The binder covers a mostly helical surface of the ribosomal maturation protein DarP from Pseudomonadota, where nonpolar side chains lie among charged ones, bordered by proline-containing loops. It is a 93-residue minibinder that meets this surface mainly through its second and fourth helices.

Target sequence: MKSPPFHHTTPHAADASSADDAGPSKSQLKREMQALQDLGERLAALPNHRIDLLDVPAALRDALRELSRIHAHEGRRRHAQYIGKLMRKVDPEPLRQALLDATGENREAVARMHLLEDWRTRLLQGDDALTAFMQEHPHADAQALRQLVRATRAEQAAGKPPRQYRALYQTLKTLLEPQDDEPDDL

Starting binder sequence: QLMTPEEMLDSPDLEALLQFMELFQADPDFMSAEQMKEFFERVFDEGREHYKELEDYFMFMLRANAEAFKDDFDKNGIDFDSLFDKMEEAYNQ

Predicted structure:
Amino acid sequence: MKSPPFHHTTPHAADASSADDAGPSKSQLKREMQALQDLGERLAALPNHRIDLLDVPAALRDALRELSRIHAHEGRRRHAQYIGKLMRKVDPEPLRQALLDATGENREAVARMHLLEDWRTRLLQGDDALTAFMQEHPHADAQALRQLVRATRAEQAAGKPPRQYRALYQTLKTLLEPQDDEPDDL
Amino acid sequence: QLMTPEEMLDSPDLEALLQFMELFQADPDFMSAEQMKEFFERVFDEGREHYKELEDYFMFMLRANAEAFKDDFDKNGIDFDSLFDKMEEAYNQ
Repeated sequence: MKSPPFHHTTPHAADASSADDAGPSKSQLKREMQALQDLGERLAALPNHRIDLLDVPAALRDALRELSRIHAHEGRRRHAQYIGKLMRKVDPEPLRQALLDATGENREAVARMHLLEDWRTRLLQGDDALTAFMQEHPHADAQALRQLVRATRAEQAAGKPPRQYRALYQTLKTLLEPQDDEPDDL
Repeated sequence: QLMTPEEMLDSPDLEALLQFMELFQADPDFMSAEQMKEFFERVFDEGREHYKELEDYFMFMLRANAEAFKDDFDKNGIDFDSLFDKMEEAYNQ
């Protein structure tokens, strides 16, 4: 008596094993290789000090650092393919996490800069913006800020170099800084 | 980790651009107008080719500070309006 379904249904374990070991289709392999190349290109766009912190073999680290120095399109494409090849030899998940951490830090910094520039523009355009700013930042020195806004407007009207304009930026940076804002790199 | 102008030109990425903005607001002469033009061109190209977020932030920064950049560029014989218009036209496609 044959009982092939009972023994043959160990394909449930084989299916899980096949998902890991059978290898992907040619189409899936191409997509996976492109994904690793894309990840490598994004890692290469990190600043060198973040690349240096990656736990990767020296060959991969050096290749990542080199991509930013190659400006010709053909050369960059070939080098990105080389990085992709090296990426197949490492666990990509810690590298994806490092990219996410850097991206999150950058997005937060960009959001703060957008907010700062928006407030500077609004404060220079009309007096109602100071009232709105004080509602959100009640501990700010309204008189000092008003005087700086006025000085900036006078500077602009006189066609003078934008010294007060840049000073307003620095003041807003301090006032909009969260309690645990990332320190300057300087 | 204060970047030099040459380091920024060699690595024209989002972190370089963020640091550029901080330094420009404090001392616009830290980088020559010709270096700033080259930096802007490299950052714009890098953003267009690889990083939409960099492209978007660069254009925001350029628009928000256009008068200050124009003041510095024009004093040094570099036509800021032409540079700005070229980048804005490319960005809006």

All structures and outcomes described here are computed predictions, not experimental measurements. Each round alters the working design, meaning the best variant so far, and is compared with it.

## Round 1: A26F

With A26F introduced, the predicted affinity for the target falls, and the change is dropped. Ala26, in binder helix 2, only grazes target Gln170. A phenyl ring may be too bulky here, but the variant cannot be placed reliably, so the cause is uncertain.

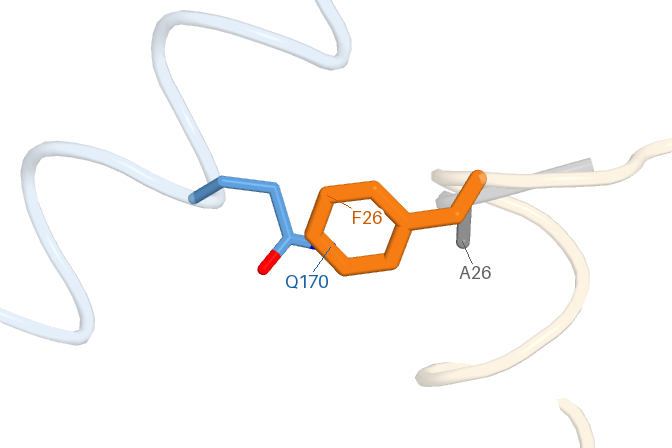
A26F is overlaid on the earlier pose near target Gln170, with the old side chain gray, the new one orange and target residues blue. Throughout, dashed lines are the polar contacts of just the one model drawn; the description keeps to bonds found in a majority of the models.

## Round 2: D13V+L14V

Once D13V+L14V is made, the binder is expected to grip far more loosely, so the starting design stays. Binder Asp13 lightly contacts target Ala45, Leu46 and Pro47, while binder Leu14 rests against target Asn106 and Val110. Valine is shorter than leucine and less suited to helices, which could matter, but there is no reliable pose and neither change is isolated.

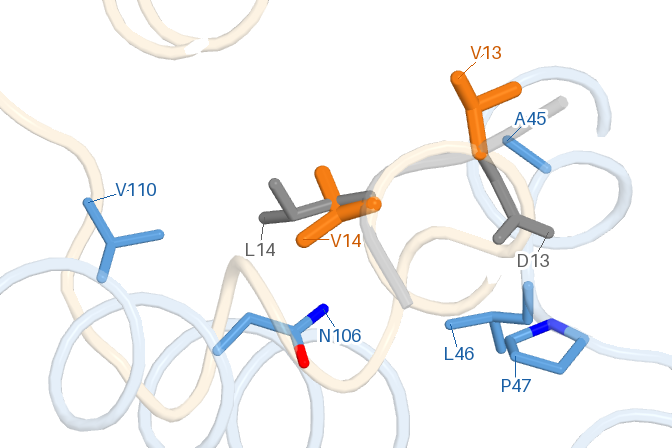
D13V+L14V is overlaid on the earlier pose near target Ala45, Leu46, Pro47, Asn106 and Val110.

## Round 3: F60N

The binder bearing F60N is predicted to engage the target less tightly and is set aside. Phe60, in binder helix 4, lies against target His114 and Glu117. The variant has no dependable pose, but a small polar amide probably cannot replace the ring's broad packing surface.

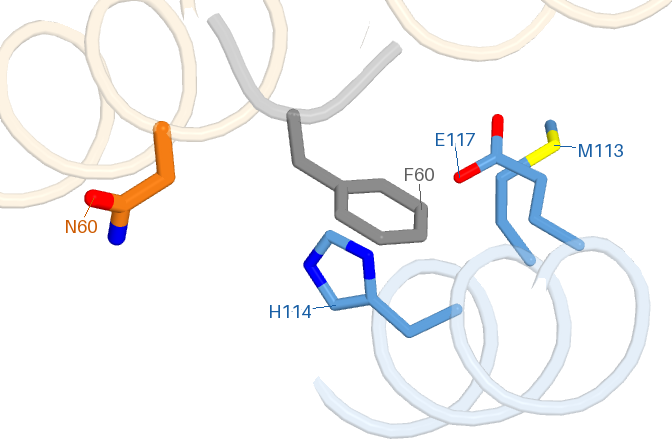
F60N is shown with target Met113, His114 and Glu117.

## Round 4: D71Y

With D71Y introduced, modelled affinity rises, and the change is kept. Asp71 in binder helix 4 scarcely reaches target Pro161 and Pro162, whereas tyrosine packs against both. Aromatic rings pair well with proline, which plausibly outweighs the lost contact between binder Leu18 and target Met113.

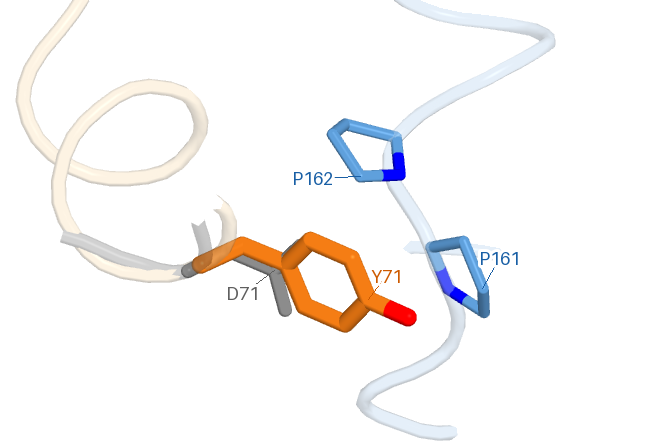
D71Y is shown beside target Pro161 and Pro162.

## Round 5: Y57A

Once Y57A is made, the predicted grip tightens, and the change joins the working design. Binder Tyr57 packs against target Val110, Met113 and His114, while alanine only brushes Met113. Elsewhere, binder Leu18 regains target Met113, binder Gln25 hydrogen-bonds to target Arg120, and binder His50 meets target Arg76. Removing the large ring may let its neighbors settle better.

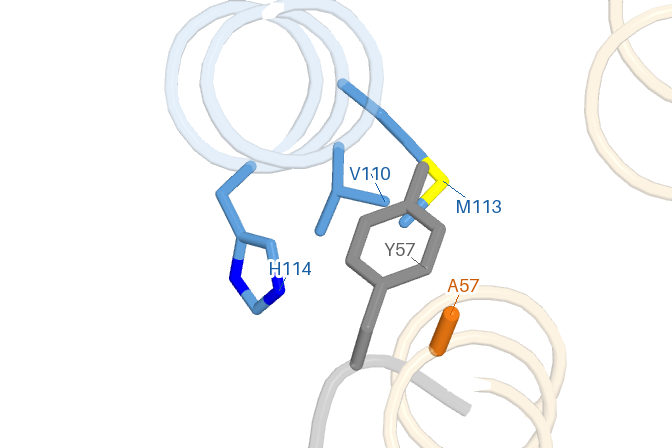
Y57A is shown with target Val110, Met113 and His114.

## Round 6: E15D

The binder bearing E15D is computed to bind about as tightly as the working design, which retains Glu15. Both residues contact target Pro47 and hydrogen-bond to target His49, but the shorter aspartate loses the packing and salt bridge with target Arg50. That bridge seems dispensable while the negative charge remains.

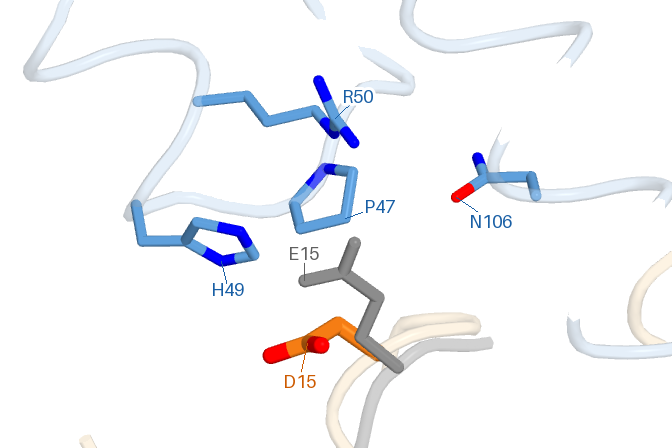
E15D is shown with target Pro47, His49 and Arg50.

## Round 7: N65M

With N65M introduced, predicted affinity drops, so binder Asn65 stays. Its amide hydrogen-bonds to target Glu117 and Arg120, whereas methionine merely leans on Glu117. The pose also shifts, separating binder His50 from target Arg76. This charged patch appears to prefer a polar partner.

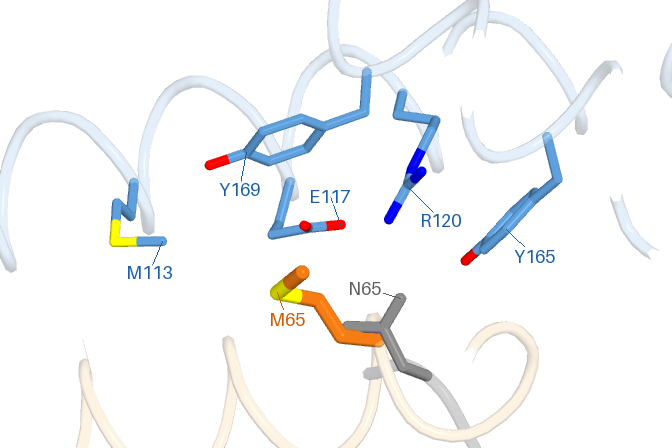
N65M is shown with target Glu117, Arg120 and Tyr165.

## Round 8: D13T+F24W

Once D13T+F24W is made, the binder is expected to hold more tightly, and both changes are carried forward. Binder Thr13 packs against target Ala45, Leu46 and Pro47, where aspartate rests only on Pro47. At binder position 24, either ring just skims target Arg166. Binder Asp10 gains a hydrogen bond to target Asn48, and binder Glu46 a salt bridge to target Arg76. Improved loop packing may contribute, but neither change can be credited alone.

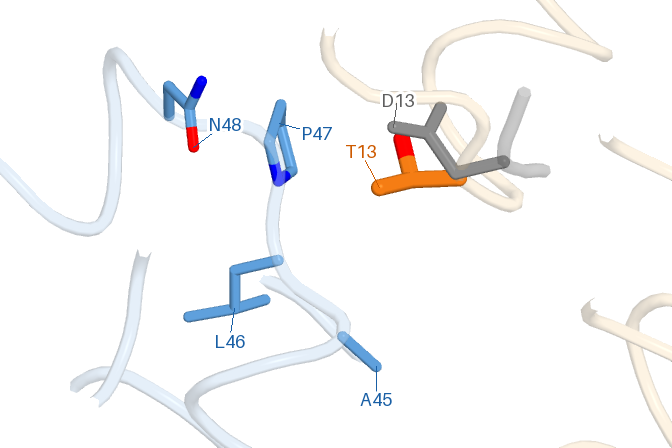
D13T is shown with target Ala45, Leu46, Pro47 and Asn48.

## Round 9: Y71F

The binder bearing Y71F matches the working design closely in predicted affinity, and Tyr71 remains. Either ring lies against target Lys160, Pro161 and Pro162, suggesting that the hydroxyl adds little to the aromatic contact.

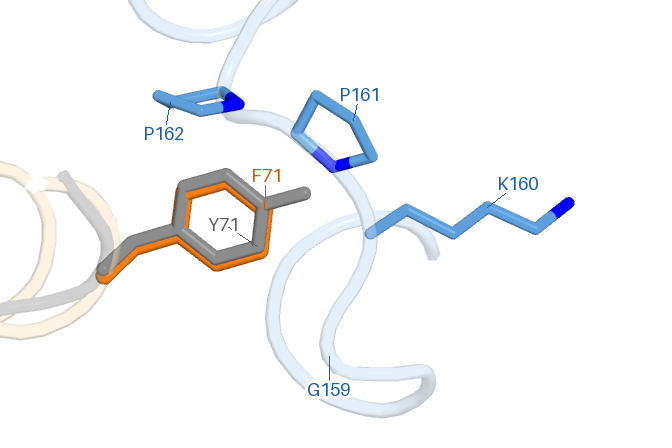
Y71F is shown beside target Lys160, Pro161 and Pro162.

## Round 10: E46Q

With E46Q introduced, computed affinity holds about steady, and the change is not adopted. Glu46, in binder helix 3, forms a salt bridge with target Arg76, while neutral glutamine hydrogen-bonds to the backbone of target Ser68. One polar contact may compensate for the other.

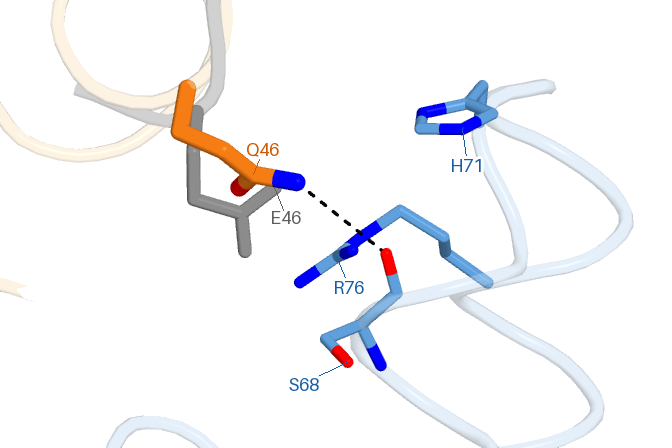
E46Q is shown with target Ser68, His71 and Arg76.

## Round 11: Q1T+F60G

Once Q1T+F60G is made, the modelled grip loosens, and the pair is discarded. Binder residue 1 touches target His49 either way. Binder Phe60 covers target Met113, His114 and Glu117, but glycine hardly reaches the latter two and tends to destabilize helices. Binder Glu22 also loses target Tyr169. Given round 3, the missing ring is the likelier cause, although this pair cannot establish that.

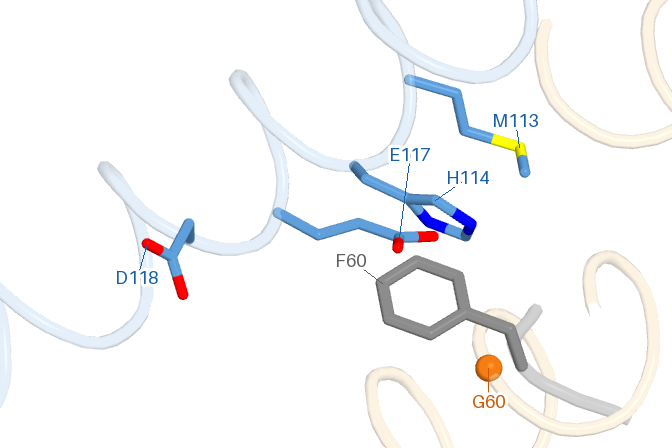
F60G is shown with target Met113, His114 and Glu117.

## Round 12: A57M+F60N

The binder bearing A57M+F60N is predicted to engage less tightly, and neither change is kept. Binder Met57 packs against target Val110 and Met113, exceeding alanine's faint contact, but binder Asn60 finds no lasting partner. Extra packing at position 57 apparently does not make up for the ring.

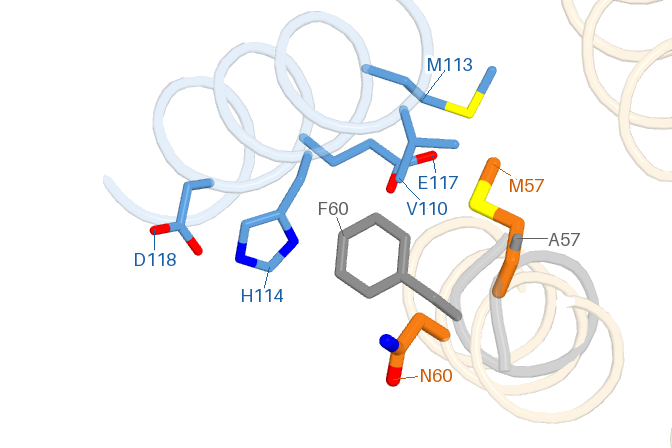
A57M+F60N is shown with target Val110, Met113, His114 and Glu117.

## Round 13: E15K

With E15K introduced, predicted affinity declines, so binder Glu15 stays. Lysine still touches target Pro47 but loses the packing and salt bridge with target Arg50. Because aspartate loses these too without evident cost, the penalty may come from placing a positive charge near arginine, or from accompanying losses such as the bond from binder Asp10 to target Asn48.

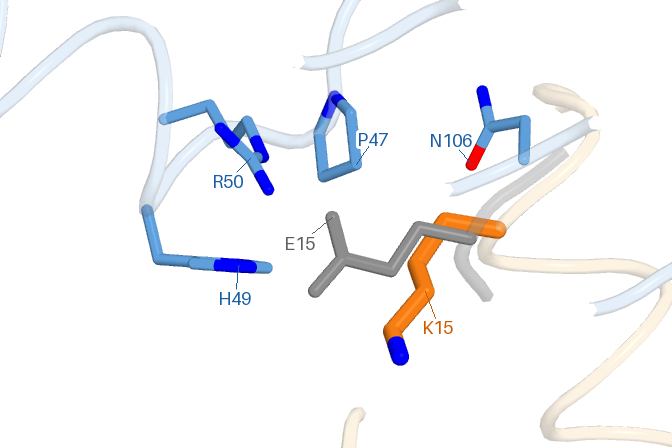
E15K is shown with target Pro47, His49 and Arg50.

## Round 14: T13S

Once T13S is made, the binder is expected to grip more tightly and becomes the working design. Binder Thr13 packs against target Ala45, Leu46 and Pro47, whereas serine only grazes Ala45 and Pro47. Hydrogen bonds from binder Glu49 and His50 to target His73 and Arg76, respectively, also disappear. The contacts do not explain the gain.

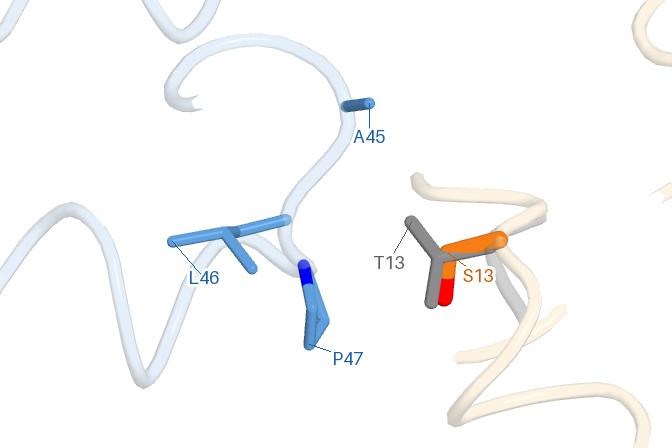
T13S is shown with target Ala45, Leu46 and Pro47.

## Round 15: L14Y

The binder bearing L14Y is modelled to engage far less tightly and is rejected. Like leucine, tyrosine contacts target Asn106 and Val110. However, binder Met3 loses target His49, and binder Asp10 loses its bonds to target Asn48 and Arg69. The ring may fit this site poorly and displace the binder's N-terminal region.

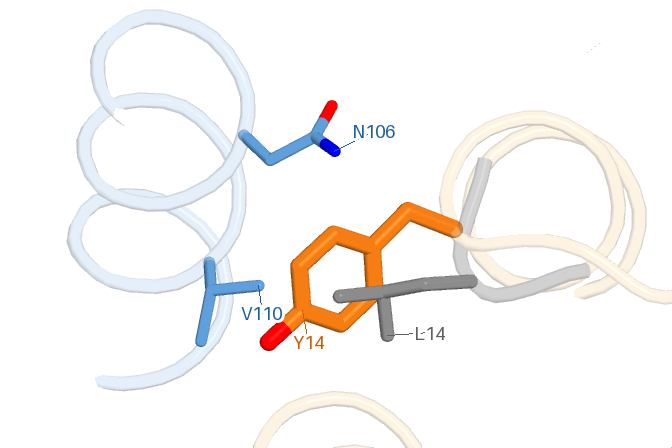
L14Y is shown beside target Asn106 and Val110.

## Round 16: F60S

With F60S introduced, predicted affinity falls sharply, and binder Phe60 is retained. Serine hydrogen-bonds to target His114 but gives up the ring's packing across Met113, His114 and Glu117. Binder Asp10 again loses its polar contacts. A hydrogen bond seems a poor substitute for broad nonpolar coverage here.

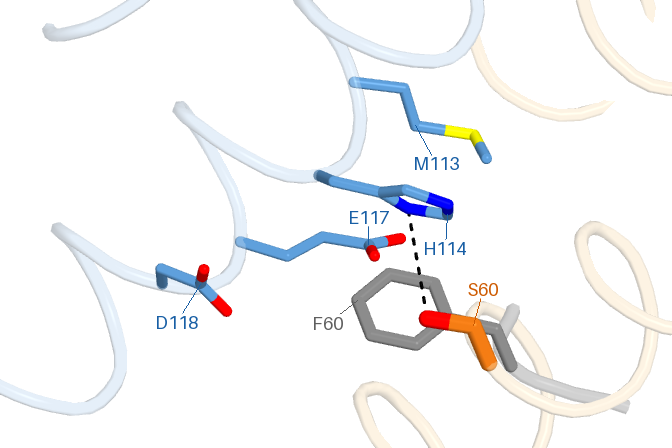
F60S is shown with target Met113, His114 and Glu117.

## Round 17: E22F

Once E22F is made, the computed grip weakens, leaving the working design unchanged. Glu22, in binder helix 2, hydrogen-bonds to target Tyr169 and forms a salt bridge with target Lys173, packing against both. Phenylalanine keeps only the packing against Lys173, so the lost polar pairing probably accounts for the decline.

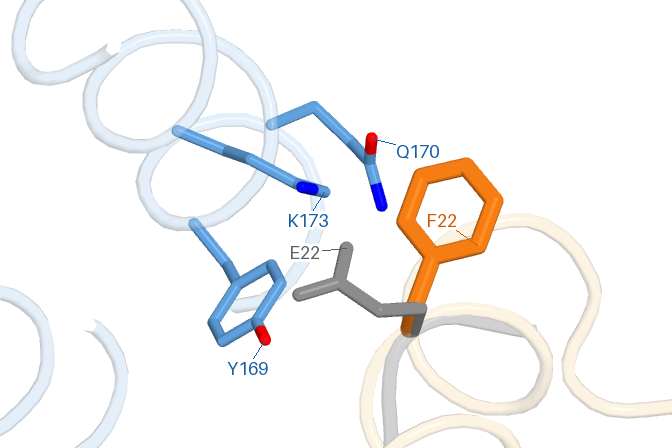
E22F is shown with target Tyr169, Gln170 and Lys173.

## The best design and the target's preferences

The best design overall comes from round 14. It carries D13S+F24W+Y57A+D71Y relative to the start and is predicted to bind far more tightly.

Final binder sequence: QLMTPEEMLDSPSLEALLQFMELWQADPDFMSAEQMKEFFERVFDEGREHYKELEDAFMFMLRANAEAFKYDFDKNGIDFDSLFDKMEEAYNQ

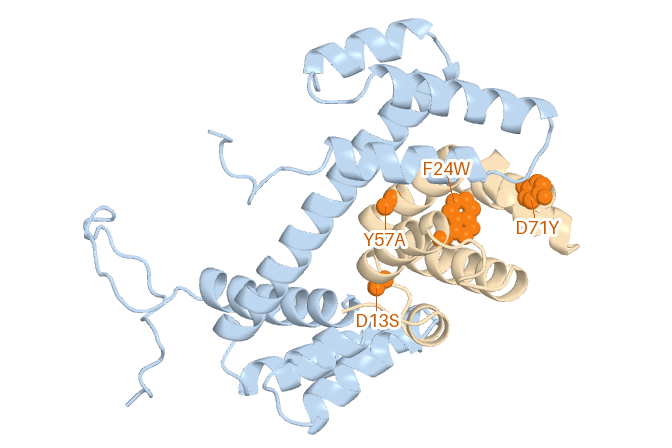
The final complex is shown with the target pale blue, the binder pale orange and the side chains that differ from the start as orange spheres.

The predictions favor an interface built on binder Leu14, against target Asn106 and Val110, and binder Phe60, across target Met113, His114 and Glu117. They also favor tyrosine or phenylalanine at binder position 71, beside target Pro161 and Pro162. The preferred polar partners are binder Asn65 for target Glu117 and Arg120, binder Glu22 for target Tyr169 and Lys173, and either acidic residue at binder position 15, near target His49 and Arg50.

Elsewhere on the binder, small side chains fare best at positions 13 and 57, position 46 accepts glutamate or glutamine, and the contribution of Trp24 is unresolved. The predictions disfavor small or polar residues at 60, tyrosine at 14, lysine at 15, phenylalanine at 26, and nonpolar replacements at 22 and 65.